Designing a minibinder for a Portnoybacteria CARD domain-containing protein

A lone tryptophan sits among the helices that form the binding site on the target, a CARD domain-containing protein from Candidatus Portnoybacteria. Facing it is a helical minibinder of 94 residues. All structures and binding outcomes here are computed; none is measured.

Target sequence: MTKSIEDNLISQLGLDDLPQEKKIELIMKWGNLVQKDIIMRILRELPEKDKKELDELLAEKGENMEDIYKFLENKMPNLDDLVREEIEKFREEIKADAKQLGII

Starting binder sequence: MSERERRRARAAFFSFKIFFKVLELIVDILIEHLEKSNEKGKKKAKEFLKAALEVLESMLPQFEEFVEENGGSEEYRRLIEEFKDLIARIRRYE

Backbone model:
Amino acid sequence: MTKSIEDNLISQLGLDDLPQEKKIELIMKWGNLVQKDIIMRILRELPEKDKKELDELLAEKGENMEDIYKFLENKMPNLDDLVREEIEKFREEIKADAKQLGII
Amino acid sequence: MSERERRRARAAFFSFKIFFKVLELIVDILIEHLEKSNEKGKKKAKEFLKAALEVLESMLPQFEEFVEENGGSEEYRRLIEEFKDLIARIRRYE
């Protein structure tokens, strides 16, 4: 019966008193999840032939990232909107998580 | 340098850029909360900003090494400057 009081205090204090290492782990976890979601969406929306062409561009044409960005923009005219949309979606998820955890 | 290595470098840069954008988003959220909060909320936000700062400060040398190893294009160098700018933003709040 006393377990629930201890669990409640630990939950509340754990969020407020998280060691620096655990705060860093949380930030990295958020970053990895959003990065994964964005990459997965780009790969899902890019047709297979365009994926092959992108791979060839990276191998053959060179290292100018502006050219690579132009390729993605050309093949996915909504690329900027897609990334912005995912970022905004994740903004609300991070806010919800942070409120639940008591960070904000 | 082999074609496989070049492809991995370009993929790594894209992933690095996306991850930086996510860190920037996290920092924006924390700063917005800090500016709206009472002193207790400011302290908690600053503690997390300190953690974000540590992540950025760890990533920057890694990315600088990546740029040196892969021929520092203008876009790579521009991202280095964005890292430094974000670090400076955080440090204004201590």

The binder's first helix runs along the target's Trp30, Gln35 and Ile87, while its second lies against the target's Lys23 and Ile24. Each step mutates the parent, meaning the best binder so far, and is compared with it.

1. Q: What happens with F19T in the first helix and F48L in the second? A: The pair is predicted to bind more weakly, so the starting design remains the parent. The binder's Phe19 covers the target's Met28, Gly31, Asn32 and Gln35, whereas threonine offers only a hydrogen bond to Gln35. Leu48 keeps the target's Lys23 and Ile103 but trades Leu26 for Ile27. Losing aromatic surface may be the cost, though this step cannot divide the blame.

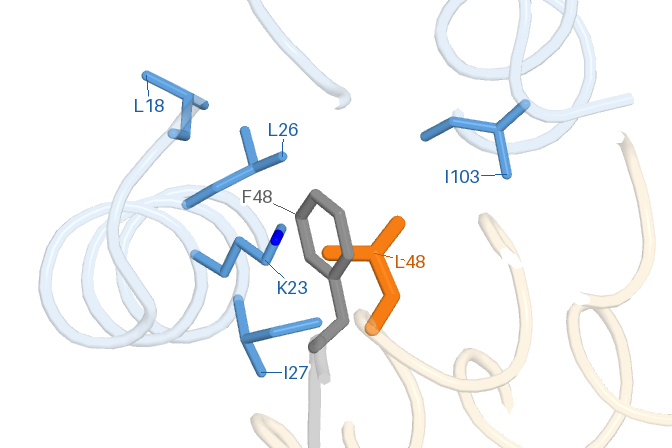
F48L near the target's Lys23, Leu26, Ile27 and Ile103, with the old side chain gray, the new one orange and target residues blue. Throughout, dashed lines are the polar contacts of just the one model drawn; the text goes by what most predictions agree on, which may be fewer bonds.

2. Q: How do I29V and E32Q, both in the first helix, fare? A: Predicted binding is about the same, and neither is kept. The binder's Ile29 rests against the target's Arg91, Ile94 and Lys95, while the shorter valine reaches only Lys95. Neither glutamate nor glutamine at position 32 holds a lasting contact here. This stretch seems to tolerate some trimming.

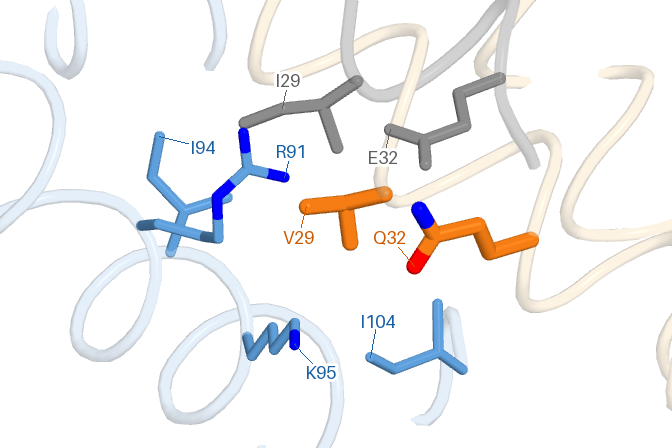
I29V and E32Q with the target's Arg91, Ile94, Lys95 and Ile104.

3. Q: What does S15F do in the first helix? A: The mutant is predicted to bind more tightly and becomes the parent. The backbone hydrogen bond to the target's Gln35 survives, and the new ring settles against the target's Met65, which serine does not reach. The binder's Arg4 also gains a salt bridge to the target's Glu66. A longer side chain probably helps by meeting more of the target.

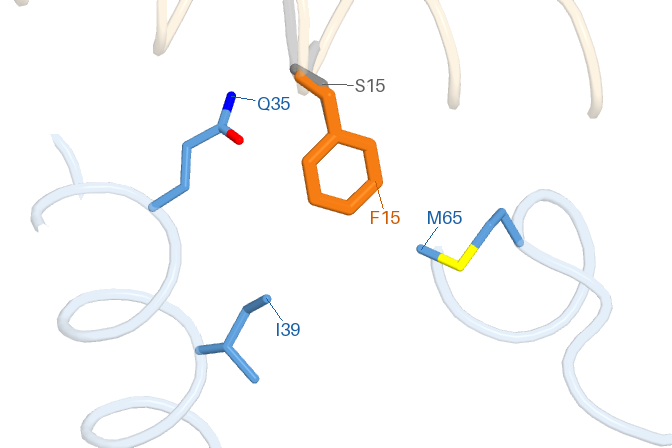
S15F near the target's Gln35, Ile39 and Met65, with the old binder overlaid on the new pose.

4. Q: And L23S, further along that helix? A: Predicted binding weakens, so the parent stands. The binder's Leu23 only grazes the target's Ile27, and serine makes no lasting contact. The backbone hydrogen bond from the binder's Phe15 to the target's Gln35 also disappears. The direct loss explains little; perhaps leucine supports the binder's own fold, since serine is less suited to helices.

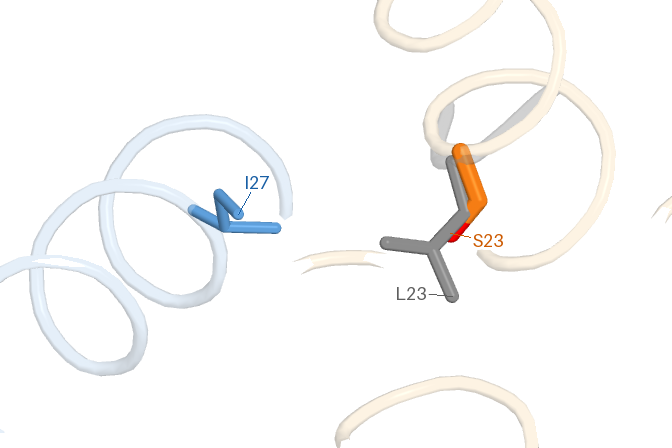
L23S beside the target's Ile27.

5. Q: What comes of pairing R4K with I26V in the first helix? A: There is no clear change in predicted binding, and both are dropped. Lysine loses the salt bridge that the binder's Arg4 makes with the target's Glu66. Val26 lets go of the target's Ile27 but still meets Trp30 and Ile94, so a smaller branched side chain appears adequate beside the tryptophan.

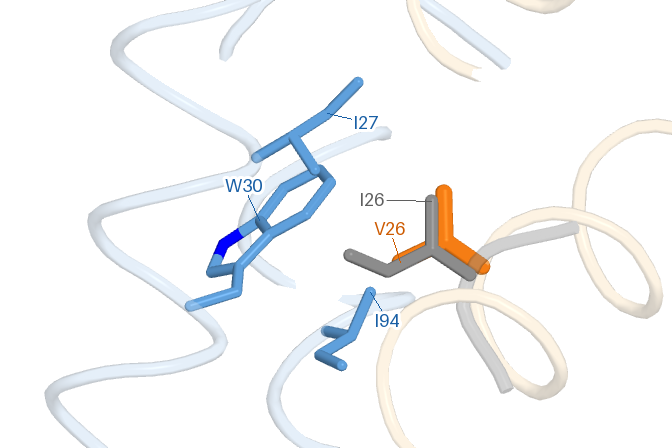
I26V with the target's Ile27, Trp30 and Ile94.

6. Q: What about R4H, near the binder's N-terminus? A: Predicted binding again holds level, and the parent is unchanged. Histidine merely brushes the target's Glu66, where arginine forms a salt bridge. Together with the lysine result, this suggests the bridge is dispensable, as ion pairs exposed to water often are.

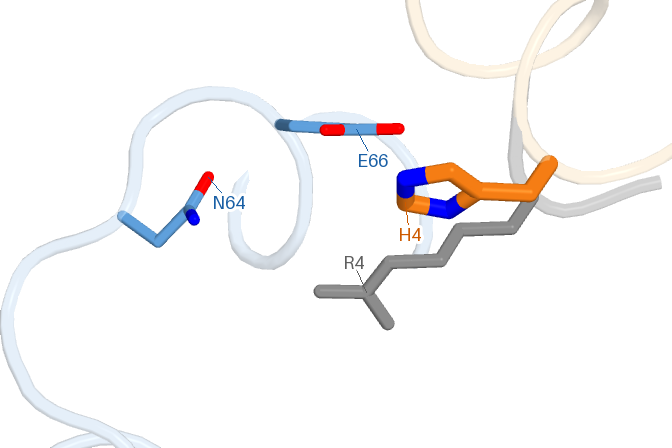
R4H near the target's Asn64 and Glu66.

7. Q: What is the effect of F19V? A: This mutant is predicted to bind more weakly and is set aside. The parent's Phe19 lies on the target's Met28 and Gly31, but valine leaves both and only skims Gln35. Glycine has no side chain, so it exposes a flat patch of helix that a broad ring can cover. Valine is hydrophobic too, but probably too short.

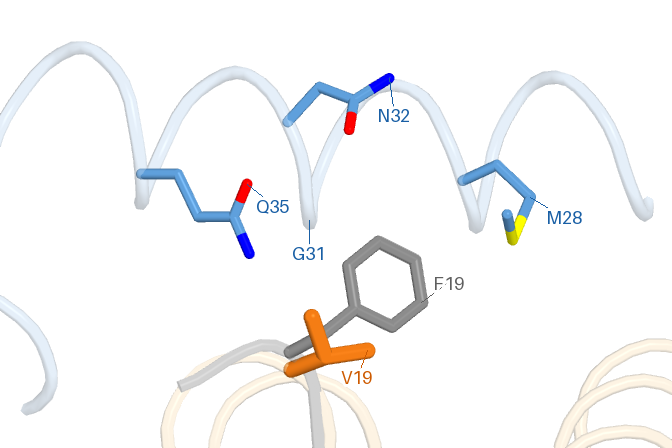
F19V facing the target's Met28, Gly31, Asn32 and Gln35.

8. Q: How does the first helix respond to F14M? A: Weaker binding is predicted, and Phe14 stays. The binder's ring nestles against the target's Tyr69, Leu79 and Val83, while methionine has only glancing contact with Tyr69, Asp80 and Val83. A rigid aromatic group likely fills this hydrophobic patch better than a slim, flexible chain.

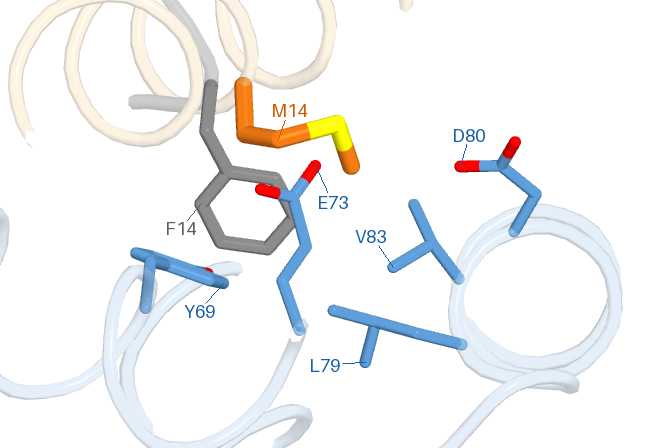
F14M among the target's Tyr69, Glu73, Leu79, Asp80 and Val83.

9. Q: What follows from R8E, a charge reversal in the first helix? A: The prediction hardly moves, so the mutation is not kept. The binder's Arg8 leans on the target's Glu66 and forms a salt bridge with it. Glutamate still leans there, now placing like charges together. Presumably water screens the charges at this edge of the interface.

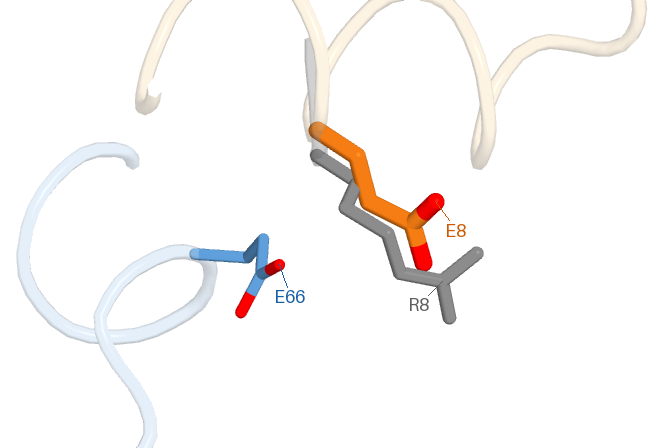
R8E beside the target's Glu66.

10. Q: Does H33E, late in the first helix, make a difference? A: Predicted binding stays much as it is, and so does the parent. Histidine and glutamate both rest on Ile104, the target's last residue. That contact apparently does not require a ring.

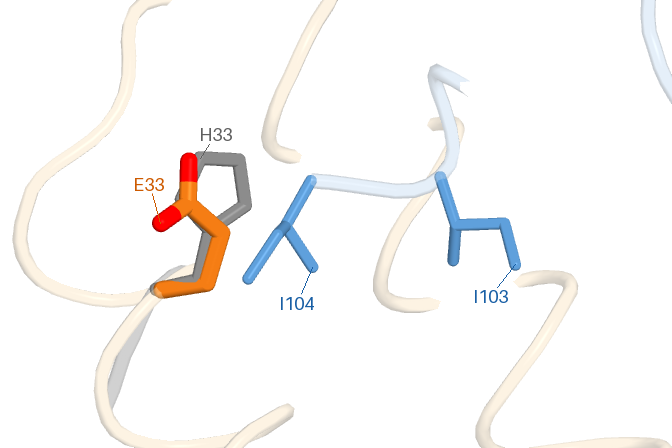
H33E next to the target's Ile103 and Ile104.

11. Q: What happens when F15E puts an acid in the first helix? A: The design is predicted to bind more tightly and takes over as parent. Glu15 retains the backbone hydrogen bond to the target's Gln35 and lies against Tyr69 instead of Met65. The binder's Ile18 also reaches that tyrosine, and its Lys17 gains a salt bridge to the target's Asp80. The benefit may come from this resettling of the helix, and position 15 evidently need not be hydrophobic.

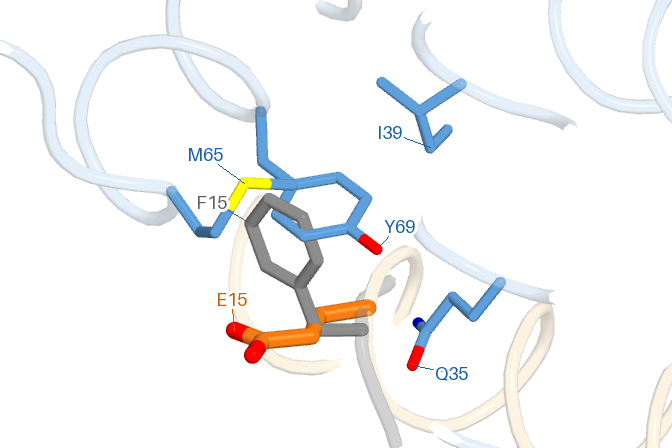
F15E with the target's Gln35, Ile39, Met65 and Tyr69.

12. Q: How does F19K fare on this parent? A: Binding is predicted to be weaker, and the mutation is discarded. The binder's Phe19 spans the target's Met28, Gly31, Asn32 and Gln35, while lysine just grazes Gln35. The binder's Glu15 and Ile18 also slip off the target's Tyr69. Length alone, it seems, cannot replace a flat, nonpolar face.

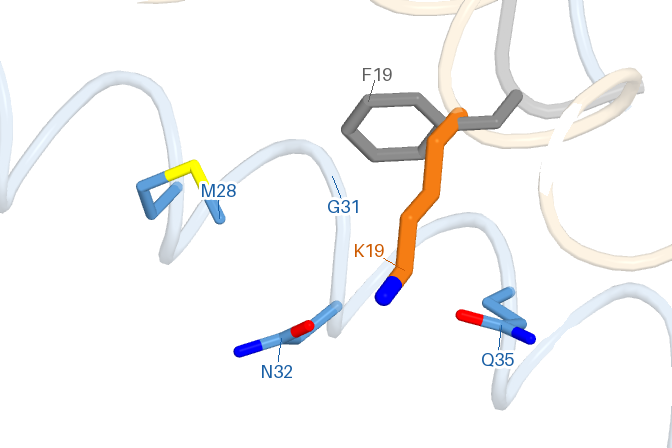
F19K opposite the target's Met28, Gly31, Asn32 and Gln35.

13. Q: What does A51Q do in the second helix? A: The mutant is predicted to bind far more weakly, so alanine stays. The binder's Ala51 fits against the target's Lys23 and Ile24; glutamine keeps only Lys23, and contacts shift along the first helix as well. The likely reason is that the two chains approach too closely here for a larger, polar side chain.

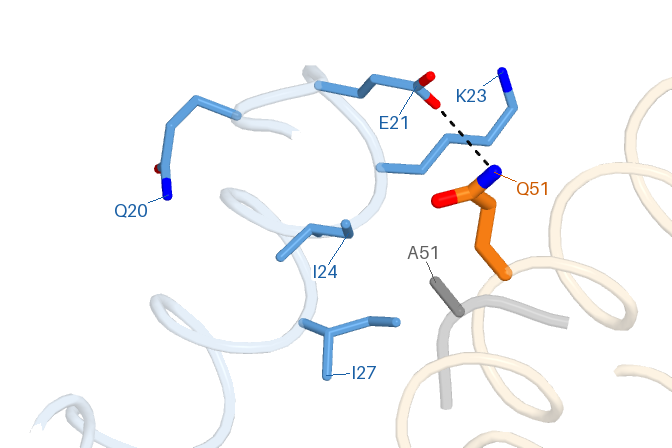
A51Q with the target's Gln20, Glu21, Lys23, Ile24 and Ile27.

14. Q: What about F19N together with K50R in the second helix? A: Predicted binding falls, and neither is carried forward. Asparagine exchanges the broad coverage of the binder's Phe19 for a hydrogen bond to the target's Gln35, much as threonine does. Lysine and arginine at position 50 both scarcely reach the target's Gln20. The missing ring is the likelier cause, given the valine and lysine results at position 19, though the pair is not separated.

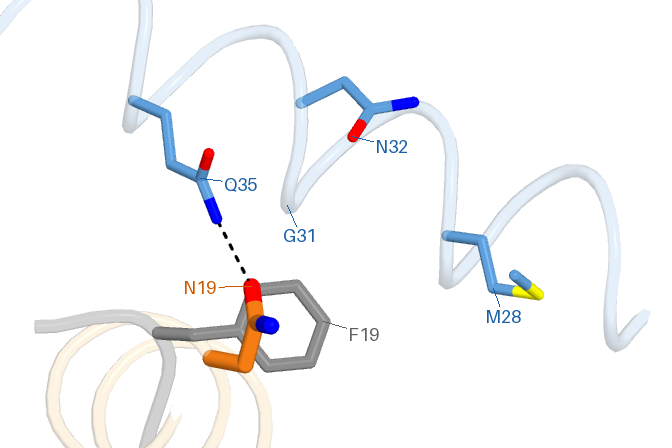
F19N near the target's Met28, Gly31, Asn32 and Gln35.

15. Q: Where does A11N, in the first helix, lead? A: It is predicted to bind more weakly, leaving the parent in place. The binder's Ala11 sits against the target's Tyr69 and Lys70, whereas asparagine meets Met65 and Glu66. The binder's Ile18 also loses the target's Tyr69 and Val83. The bulkier polar group may push the helix out of its seat.

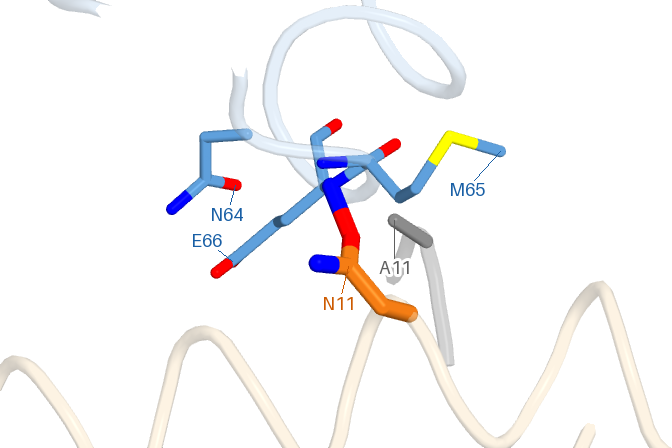
A11N near the target's Asn64, Met65 and Glu66, with the old binder overlaid on the new pose.

16. Q: What results from E15F combined with K44R in the second helix? A: Tighter binding is predicted, and both pass into the new parent. Phe15 keeps the backbone hydrogen bond to the target's Gln35 and trades Tyr69 for Ile39 and Met65. Like the lysine it replaces, Arg44 hydrogen-bonds to the backbone of the target's Gly102, and it adds a salt bridge to Asp16 and contact with Ile103. Arginine's broad charged tip plausibly suits that spot, although the starting design's lysine makes these contacts too. Neither mutation can claim the gain alone, especially as the reverse change at position 15 helps in step 11.

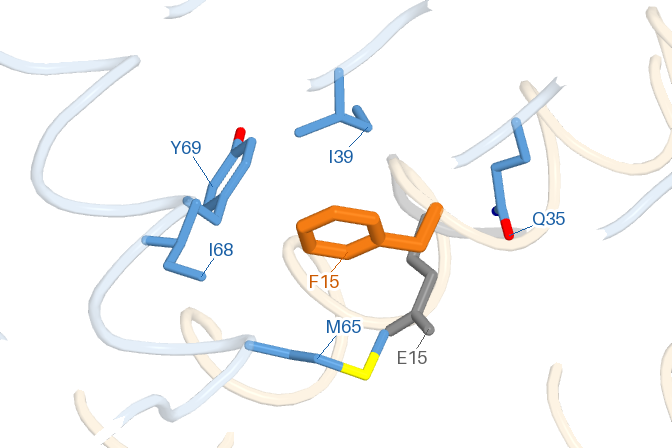
E15F with the target's Gln35, Ile39, Met65, Ile68 and Tyr69.

17. Q: What does L25P do midway along the first helix? A: Predicted binding is far weaker, and the parent is retained. The binder's Leu25 lies across the target's Ile87, Arg91 and Ile94, but proline touches only Arg91. Proline also lacks the backbone hydrogen that a helix needs, so it probably distorts this one. Fittingly, the binder's distant Phe14 and Phe15 both lose the target's Ile39.

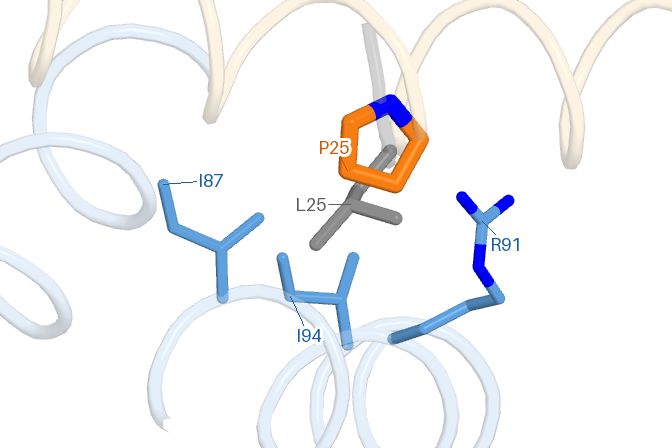
L25P against the target's Ile87, Arg91 and Ile94.

The best design overall is the parent from step 16. It differs from the start by S15F and K44R and is predicted to bind far more tightly, with a confidently modelled interface.

Final binder sequence: MSERERRRARAAFFFFKIFFKVLELIVDILIEHLEKSNEKGKKRAKEFLKAALEVLESMLPQFEEFVEENGGSEEYRRLIEEFKDLIARIRRYE

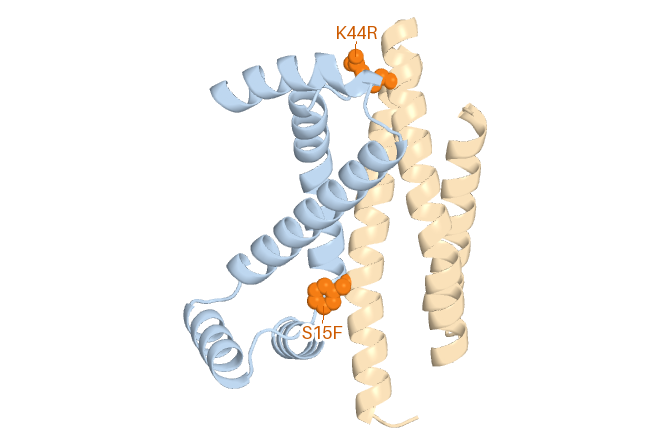
The final complex, with the target pale blue, the binder pale orange and side chains that differ from the start as orange spheres.

What does this target want from a binder? The predictions favor an unbroken first helix with a largely hydrophobic face. The binder's Phe14 belongs against the target's Tyr69, Leu79 and Val83, its Phe19 over Met28 and Gly31, and its Leu25 across Ile87 and Ile94. Binder positions 18, 22, 26 and 29 continue that face with branched side chains, and Leu23 is worth keeping despite its slight contact. Alanine is favored at binder positions 11 and 51, where room appears tight.

Binder position 15 does better with phenylalanine or glutamate than with serine. In the best model, Phe15 comes with the binder's Arg44, which links the target's Asp16 and Gly102, while the binder's Phe48 covers the target's Leu26 and Ile103. Binder positions 4, 8, 32 and 33 tolerate the changes tried. The predictions argue against giving up the ring at 14 or 19, putting larger polar residues at 11 or 51, and placing proline within the first helix.